The target is a GyrI-like small molecule binding domain-containing protein from Spirosoma.

Target sequence: MYIERDKYDQLPFAIQTGALQLWGTLLASYQQANELHQLYQFNDFLAELHYNQQQQVVGISTFPVLIN

Starting antibody Fv, with VH and VL each numbered sequentially: VH: EVQLLESGGGLVQPGGSLRLTCATSGFTSNLYLMSWVRQAPGKGLEWVSSYLVHRSKTYYADSVKGRFTISRDNSKSTLSLHMNSLRAEDSALYFCAKYEWDPRTPSFVYSWGQGTLVTVSS VL: DIQMTQSPSTLSASVGDRVTITCRASQSIYKYLAWYQQKPGKAPKLLIYTTDRLQSGVPSRFSGSGSGTEFTLTISSLQPDDFATYYCQHEGSHFWTFGQGTKVEIK

This is the structural model for those sequences.
Amino acid sequence: MYIERDKYDQLPFAIQTGALQLWGTLLASYQQANELHQLYQFNDFLAELHYNQQQQVVGISTFPVLIN
Amino acid sequence: EVQLLESGGGLVQPGGSLRLTCATSGFTSNLYLMSWVRQAPGKGLEWVSSYLVHRSKTYYADSVKGRFTISRDNSKSTLSLHMNSLRAEDSALYFCAKYEWDPRTPSFVYSWGQGTLVTVSS
Amino acid sequence: DIQMTQSPSTLSASVGDRVTITCRASQSIYKYLAWYQQKPGKAPKLLIYTTDRLQSGVPSRFSGSGSGTEFTLTISSLQPDDFATYYCQHEGSHFWTFGQGTKVEIK
């Protein structure tokens, strides 16, 4: 499923998370400031899920994949 | 132009039950969210329940938890809200909403129905 | 649980006025806030999503701003079609929360 990064950033939150769960690839899980983060690859960009201390996802940040 | 069509509203006594149905023209993917939102006469919008298809998960507002059940019929492209133990405060216009990624266009699409009226009175 | 509080509850304005409506969340909701317009007897219409993104077909006189817990909807020059009730909404990953609404009336 292809969704370009600019359109992905405009999707409702539940649809953003659904797309990653259906078609994303989990690359890493890590703690930052005692909060869980998960990094996904989706299409040609990365998406980082931010969790609160109640383990609820509260935000998603996206980054382009760098091509050198 | 595609719209959602709610049905099943009506007059019911306190403690009674109703089943609301939301008909759709279909689904284009496994990436959609459907919700019920209600509005009492002269009042604001209140979220009632959501169905997240990609996880087959259901979610409810605290005010209806244990009394209302949301379900989907895959074969009929419909969403239902079973309402039990109805109270006067459940009287409202009940809207159905669908938020969907359509891979064919490709685009994000949303729609709301016109609502179905539920009146709970003795 | 997240509470959404709008102010003012009612606003009287004239055509051409700049209108600002504020929405406060009880805890950070990041950028996941939408604004809806509703006219009597109609379903809500999405105006702005993700804090400041204008929905297709919505006039450019509508704008949104804010982050975290405090958000605003601005109508730069009120038009006759803009007399309506406006709702903010947190779009949570599993639930929605609406503000109580702001009615914009003709002065």
């Amino acid at each position: 499923m292809y969704i370009e990064r600019d359109k992905y950033d405009q999707l409702p939150f539940a649809i953003q998370t659904g797309a990653l769960q259906l078609w994303g690839t989990l690359l890493a899980s890590y703690q930052q400031a005692n909060e869980l983060h998960q990094l996904y690859q989706f299409n040609d960009f990365l998406a980082e899920l931010h969790y609160n201390q109640q383990q609820q996802v509260v935000g998603i940040s996206t980054f382009p994949v760098l091509i050198n | 132009e595609v719209q959602l069509l709610e049905s099943g509203g009506g007059l019911v006594q306190p403690g009674g039950s109703l089943r609301l149905t939301c008909a759709t023209s279909g689904f284009t993917s496994n990436l959609y969210l459907m919700s019920w939102v209600r509005q009492a006469p002269g009042k604001g919008l209140e979220w009632v329940s959501s169905y997240l298809v990609h996880r087959s998960k259901t979610y409810y507002a605290d005010s209806v938890k244990g009394r209302f059940t949301i379900s989907r019929d895959n074969s009929k492209s419909t969403l239902s809200l079973h309402m039990n133990s109805l109270r006067a405060e459940d009287s409202a216009l009940y809207f159905c909403a669908k938020y969907e990624w359509d891979p064919r266009t490709p685009s994000f699409v949303y729609s709301w129905g016109q609502g179905t009226l539920v009146t709970v009175s003795s | 649980d997240i509470q959404m509080t709008q102010s003012p509850s009612t606003l009287s304005a004239s055509v051409g006025d700049r209108v600002t409506i504020t929405c406060r969340a009880s805890q950070s909701i990041y950028k996941y806030l939408a604004w809806y317009q509703q006219k009597p007897g109609k379903a809500p219409k999405l105006l702005i999503y993700t804090t400041d993104r204008l929905q297709s077909g919505v006039p450019s006189r509508f704008s949104g701003s804010g982050s975290g817990t405090e958000f605003t909807l601005t109508i730069s020059s009120l038009q006759p079609d803009d007399f309506a009730t406006y709702y903010c909404q947190h779009e949570g990953s599993h639930f929605w929360t609406f503000g109580q609404g702001t009615k914009v009336e003709i002065k």

All structures here are computer models, and every effect on binding is predicted from them rather than measured.

## Step 1

Q: VL Tyr30, in CDR-L1, packs against target Val58. What does Tyr30Thr do?

A: The variant is expected to be a stronger binder and becomes the parent. Thr30 has no lasting contact with the target, and VL Tyr32 loses its contacts with target Gly59 and Ile60. However, VH Trp101 reaches target Trp23, VL Tyr49 meets target Pro12, and VL Arg53 hydrogen-bonds to target Gln10. Removing the ring may let the rest of the interface settle more favorably.

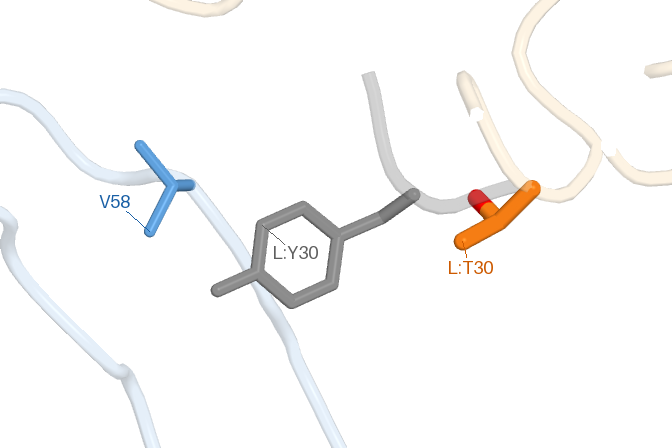
VL Tyr30Thr beside target Val58, with the old side chain gray, the new one orange and the target blue. Here and below, any dashes link polar atoms that lie close in one sampled model; the text counts only contacts that most of the models share.

## Step 2

Q: VH Phe108, in CDR-H3, rests on target Pro12 and Ile15. How does Phe108Met compare?

A: Predicted affinity decreases, so Phe108 stays. Methionine touches the same two residues, but contacts with target Ala14, Lys7 and Gln10 are lost elsewhere. A rigid ring may brace this region better than a flexible chain.

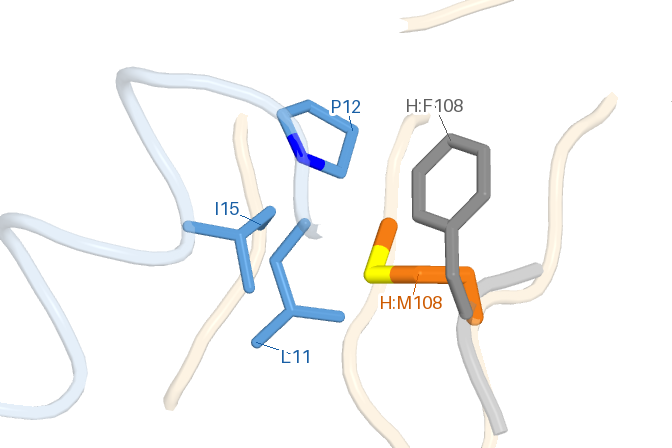
VH Phe108Met with target Leu11, Pro12 and Ile15.

## Step 3

Q: VH Leu33, in CDR-H1, contacts target Ala14, while VH Glu100, in CDR-H3, grazes target Ile15. What follows from Leu33Gln with Glu100Asn?

A: The pair is predicted to diminish binding and is dropped. Both new residues only brush the target, and VH His54 loses its hydrogen bond to target Gln21. A polar amide may suit the alanine's methyl group less well than leucine does, though either mutation could be responsible.

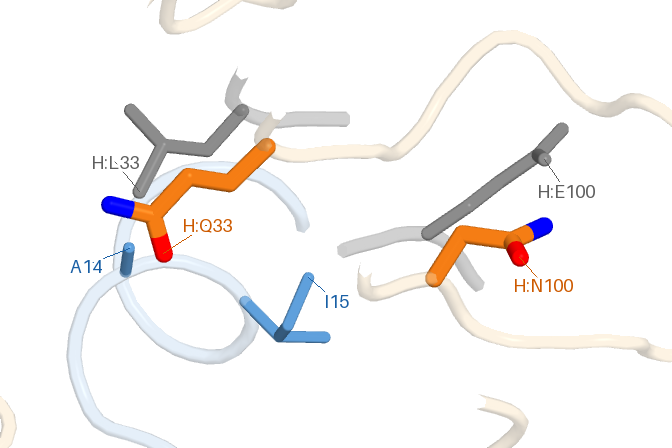
VH Leu33Gln and Glu100Asn with target Ala14 and Ile15.

## Step 4

Q: VL Glu91, in CDR-L3, lies against target Pro12 and hydrogen-bonds to the backbone of target Phe13. What is the effect of Glu91Ser?

A: The predicted effect is strongly negative, and Glu91 is retained. The model cannot place the variant on the target with confidence. Serine is probably too short to reach the backbone where a target helix begins, a place where exposed NH groups often welcome a carboxylate.

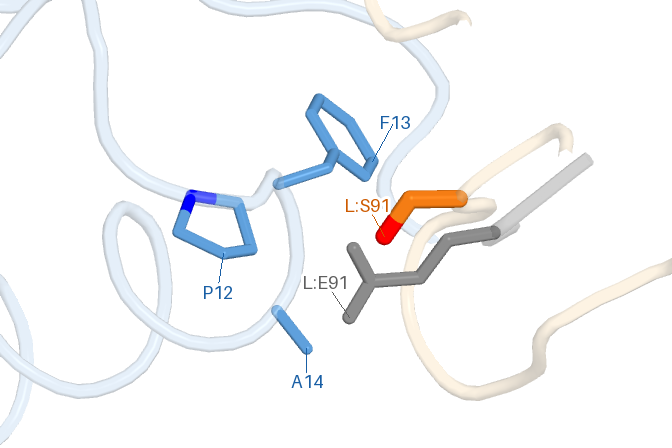
VL Glu91Ser with target Pro12, Phe13 and Ala14.

## Step 5

Q: VH Leu31, in CDR-H1, nestles among target Ile15, Gly18, Ala19, Leu22 and Trp23. VL Tyr32, in CDR-L1, touches target Phe13 and hydrogen-bonds to target Gln16, and VL His94, in CDR-L3, bonds to target Gln56. What happens with VH Leu31Val plus VL Tyr32Leu and His94Gln?

A: This variant is expected to be a much weaker binder, and the parent stands. No reliable binding mode emerges. Valine has less reach into the hydrophobic patch, and leucine lacks tyrosine's ring and hydroxyl, but the three effects cannot be separated.

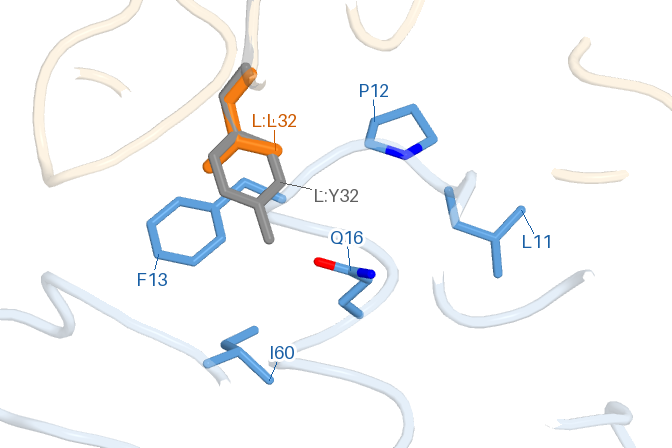
VL Tyr32Leu laid onto the parent's pose, with target Leu11, Pro12, Phe13, Gln16 and Ile60.

## Step 6

Q: VL Tyr32 contacts target Phe13 and Gln16. VL Arg53, in CDR-L2, hydrogen-bonds to target Gln10, and VL Ser93, in CDR-L3, touches target Phe13 and bonds to the backbone of target Val57. How do Tyr32Met, Arg53Gln and Ser93Phe fare together?

A: They are expected to reduce affinity sharply, and none is kept. The modelled complex is too uncertain to interpret. All three mutations remove or alter a hydrogen-bonding group, and phenylalanine may also crowd the space that serine occupies.

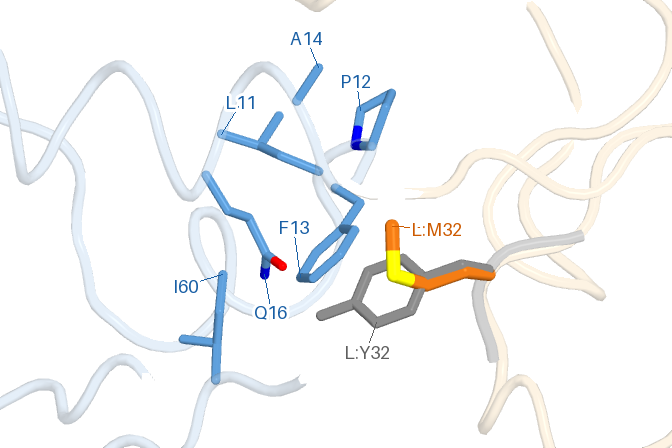
VL Tyr32Met laid onto the parent's pose, with nearby target residues including Phe13, Gln16 and Ile60.

## Step 7

Q: VH Leu31 sits on the target helix from Ile15 to Trp23, and the backbone of VH Pro106, in CDR-H3, hydrogen-bonds to target Lys7. What comes of Leu31Phe with Pro106Leu?

A: Predicted affinity decreases steeply, leaving the parent unchanged. The model finds no dependable fit. The ring may be too bulky for leucine's niche, and losing proline may loosen CDR-H3.

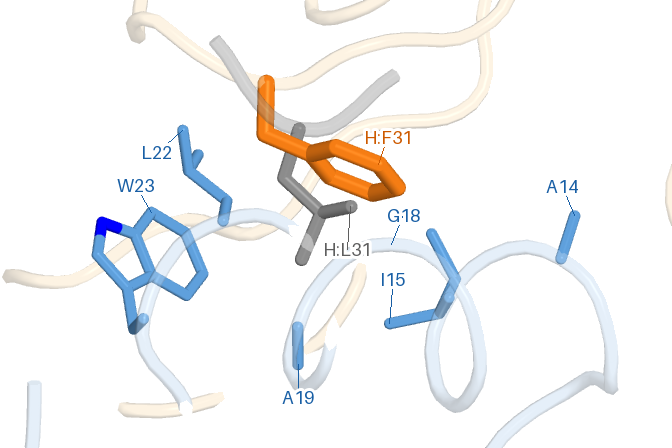
VH Leu31Phe with target Ala14, Ile15, Gly18, Ala19, Leu22 and Trp23.

## Step 8

Q: VH Asn30, in CDR-H1, skims target Leu22. VH Trp101, in CDR-H3, contacts target Ile3, Lys7, Leu11, Ile15 and Trp23, while VL Ser93 meets target Phe13 and Val57. What do VH Asn30Leu, VH Trp101Phe and VL Ser93Val do together?

A: They are predicted to boost binding greatly, and all three enter the parent. Leu30 remains peripheral. Phe101 trades target Lys7 for Met1, keeping its other partners, while Val93 gives up a backbone hydrogen bond and adds target Thr17.

Elsewhere, VH Arg55 bonds to target Gln21 and VL Tyr32 regains target Gly59 and Ile60, although VH Leu33, Pro106 and Phe108 each lose an interaction. A better hydrophobic fit is plausible, but no single mutation can take the credit.

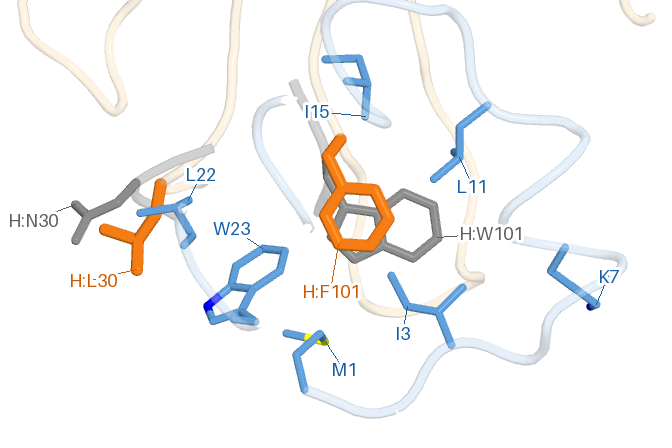
VH Trp101Phe and Asn30Leu with target Met1, Ile3, Lys7, Leu11, Ile15, Leu22 and Trp23.

## Step 9

Q: VL Tyr49, a framework residue, packs against target Gln10 and Pro12 and hydrogen-bonds to the Gln10 backbone. What does Tyr49Leu change?

A: The mutation is expected to reduce affinity, so tyrosine remains. Leucine keeps only the Pro12 contact. VL Glu91 gains a bond to the target Phe13 backbone and VL Val93 reaches target Ala14, but these apparently do not make up for losing Gln10.

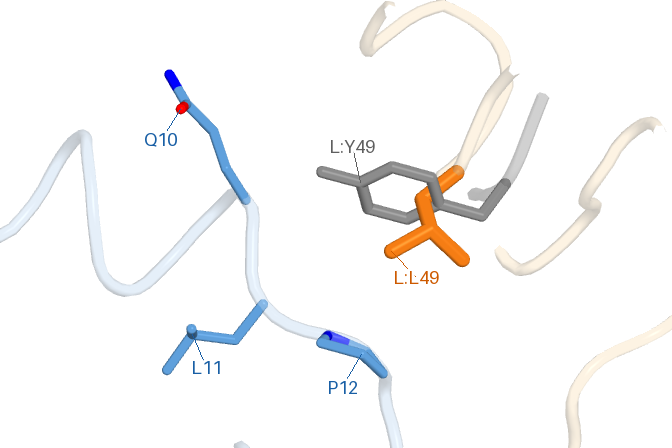
VL Tyr49Leu with target Gln10, Leu11 and Pro12.

## Step 10

Q: VL Tyr32 now touches target Phe13 and Gly59 and bonds to the target Ile60 backbone. VL Arg53 rests on target Gln10, and VL Phe95, in CDR-L3, grazes target Gln56. What is the result of Tyr32Gln, Arg53Lys and Phe95Val?

A: The predicted effect is heavily negative, and the set is discarded. The variant's position on the target is unresolved. Glutamine can hydrogen-bond but offers no aromatic face to Phe13, which makes it a suspect, though the other mutations may contribute.

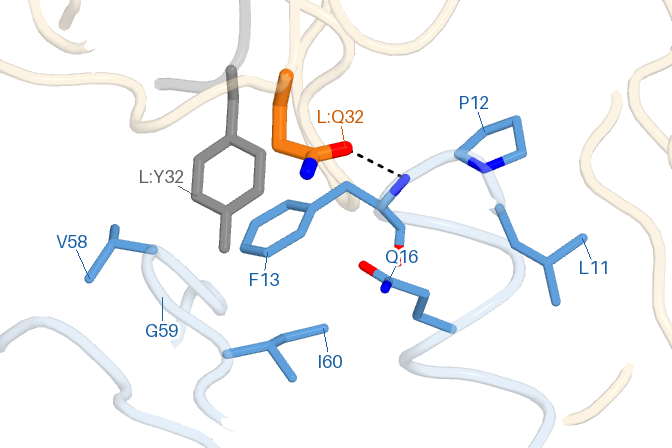
VL Tyr32Gln with nearby target residues including Phe13, Gln16, Gly59 and Ile60.

## Step 11

Q: In CDR-H2, VH His54 touches target Gly18 and Leu22, and both it and VH Arg55 hydrogen-bond to target Gln21. How does His54Asn with Arg55Gly turn out?

A: Predicted affinity is essentially unchanged, and the parent is kept. Neither new residue holds a consistent contact with the target. The original bonds may contribute little overall, as is common when polar groups can bond to water instead.

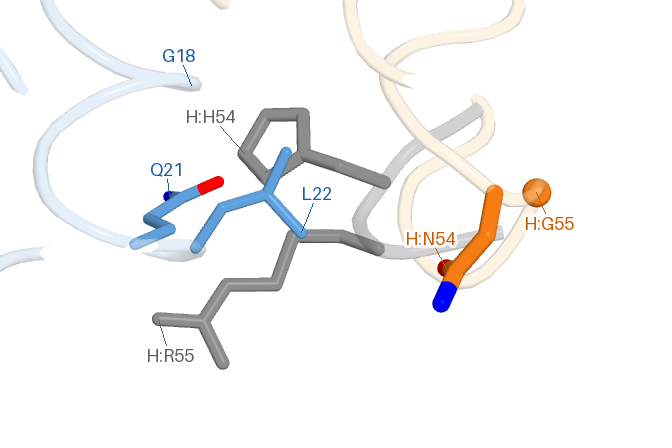
VH His54Asn and Arg55Gly with target Gly18, Gln21 and Leu22.

## Step 12

Q: VH Ser107, in CDR-H3, makes only glancing contact with target Leu11. What does Ser107Phe do?

A: It is predicted to diminish binding and is not adopted. The ring finds no stable partner on the target. VL Tyr32 shifts from target Gly59 and Ile60 to Gln16, VL Tyr49 loses its bond to target Gln10, and VL Lys31 gains one to the target Asp9 backbone. The added bulk may disturb how VL sits.

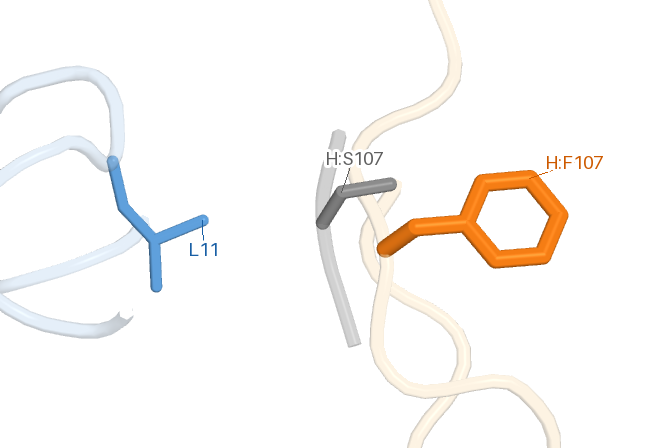
VH Ser107Phe beside target Leu11.

## Step 13

Q: VH Phe108 now packs only on target Pro12, and VL Tyr32 contacts target Phe13, Gly59 and Ile60. How do VH Phe108Met and VL Tyr32Trp fare?

A: The variant is expected to be a far weaker binder, so neither is carried forward. Met108 adds target Leu11 and Ile15. Trp32 touches target Phe13 and Gln16 but loses Gly59 and the Ile60 bond, and VL Tyr49 loses its Gln10 bond and Pro12 packing. A few contacts form elsewhere. Phe108Met is unfavorable alone in step 2, and the larger ring probably adds to the cost.

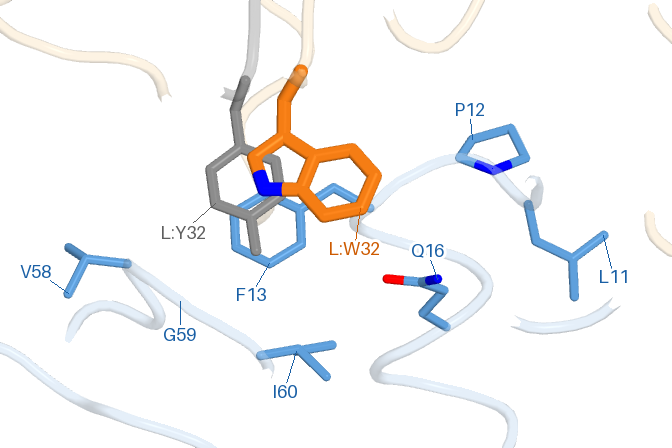
VL Tyr32Trp with nearby target residues including Phe13, Gln16, Gly59 and Ile60.

## Step 14

Q: VH Leu31 touches target Ile15, Gly18, Ala19, Leu22 and Trp23, while VL Phe95 brushes target Gln56. What follows from VH Leu31Phe with VL Phe95Ile?

A: Predicted affinity decreases markedly, and the parent stays. Phe31 loses target Ala19 and Trp23, and Ile95 remains marginal. As in step 7, a flat ring may fit this patch poorly, although an effect of Phe95Ile on the antibody's own packing cannot be excluded.

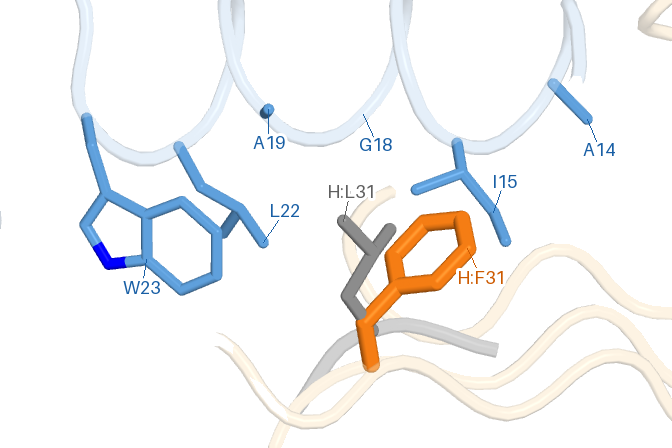
VH Leu31Phe with target Ala14, Ile15, Gly18, Ala19, Leu22 and Trp23.

## Step 15

Q: VL Tyr32 lies against target Phe13 and Gly59 and hydrogen-bonds to the target Ile60 backbone. What happens with Tyr32Phe, which removes just the hydroxyl?

A: The predicted effect is negative, and Tyr32 is retained. Phenylalanine touches target Pro12, Phe13, Gln16 and Ile60 but cannot make the bond. VL Tyr49 also loses its bond to target Gln10, while VL Lys31 and Thr50 gain backbone bonds nearby. This isolated mutation suggests that the hydroxyl matters as well as the ring.

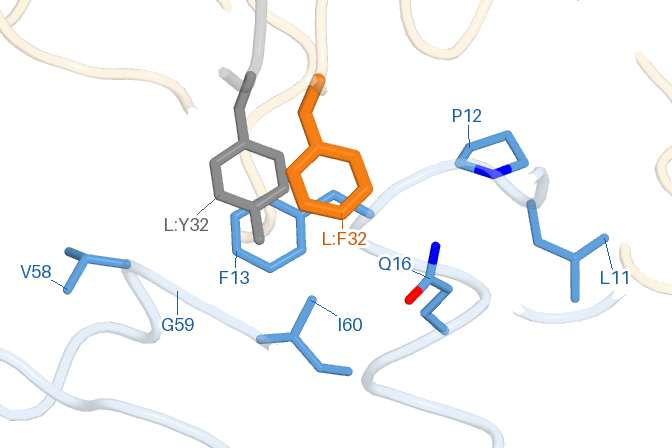
VL Tyr32Phe with nearby target residues including Pro12, Phe13, Gln16 and Ile60.

## Step 16

Q: VL Thr30 scarcely reaches target Val58, and VL Arg53 packs against target Gln10. What do Thr30Arg and Arg53Lys do together?

A: The pair is expected to enhance affinity, and both are kept. Arg30 packs along target His50, Val58 and Gly59, hydrogen-bonding to His50 and the Val58 backbone. Lys53 preserves the Gln10 contact. Arginine's long, flexible chain and polar tip seem to suit these target strands, making it the likelier contributor, though it is not tested alone.

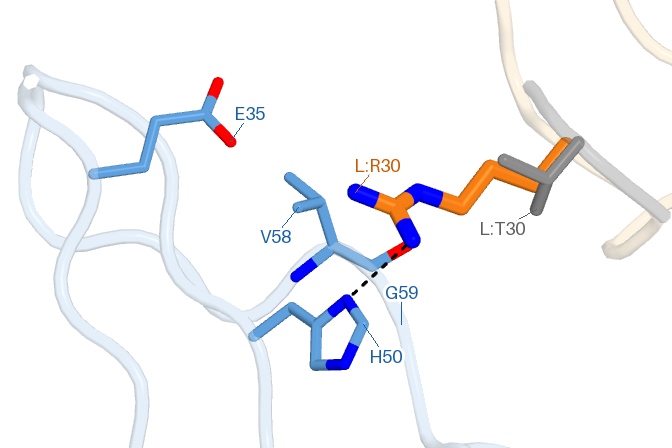
VL Thr30Arg with target Glu35, His50, Val58 and Gly59.

## What the predictions favor

The best design comes from step 16 and is expected to be a much stronger binder than the starting antibody. It carries VH Asn30Leu and Trp101Phe, with VL Tyr30Arg, Arg53Lys and Ser93Val.

Final sequence: VH: EVQLLESGGGLVQPGGSLRLTCATSGFTSLLYLMSWVRQAPGKGLEWVSSYLVHRSKTYYADSVKGRFTISRDNSKSTLSLHMNSLRAEDSALYFCAKYEFDPRTPSFVYSWGQGTLVTVSS VL: DIQMTQSPSTLSASVGDRVTITCRASQSIRKYLAWYQQKPGKAPKLLIYTTDKLQSGVPSRFSGSGSGTEFTLTISSLQPDDFATYYCQHEGVHFWTFGQGTKVEIK

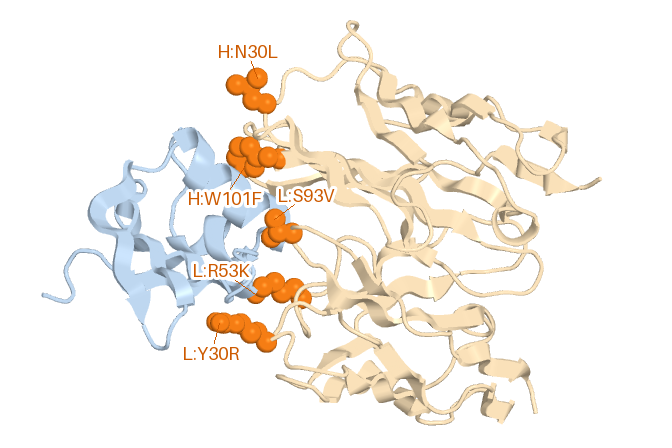
The final complex, with the target pale blue, the antibody pale orange and side chains that differ from the start as orange spheres.

On the target's hydrophobic face around Leu11, Pro12, Ile15 and Trp23, the predictions favor closely fitting nonpolar side chains: leucine at VH 31 and phenylalanine at VH 101 and 108. Valine at VL 93 extends the packing to target Phe13, Thr17 and Val57, though it and VH Phe101 are supported only as part of a combination.

Where target backbone is accessible, the predictions favor side chains that both pack and hydrogen-bond. These are tyrosine at VL 32 for target Phe13 and Ile60, tyrosine at VL 49 for Gln10, glutamate at VL 91 near Pro12 and Phe13, and probably arginine at VL 30 for His50 and Val58. The CDR-H2 bonds to target Gln21 appear dispensable.

The changes to avoid are shortening VL Glu91 to serine, replacing VL Tyr32 or Tyr49, swapping VH Phe108 for methionine, and putting a bulky ring at VH 107 or, probably, VH 31.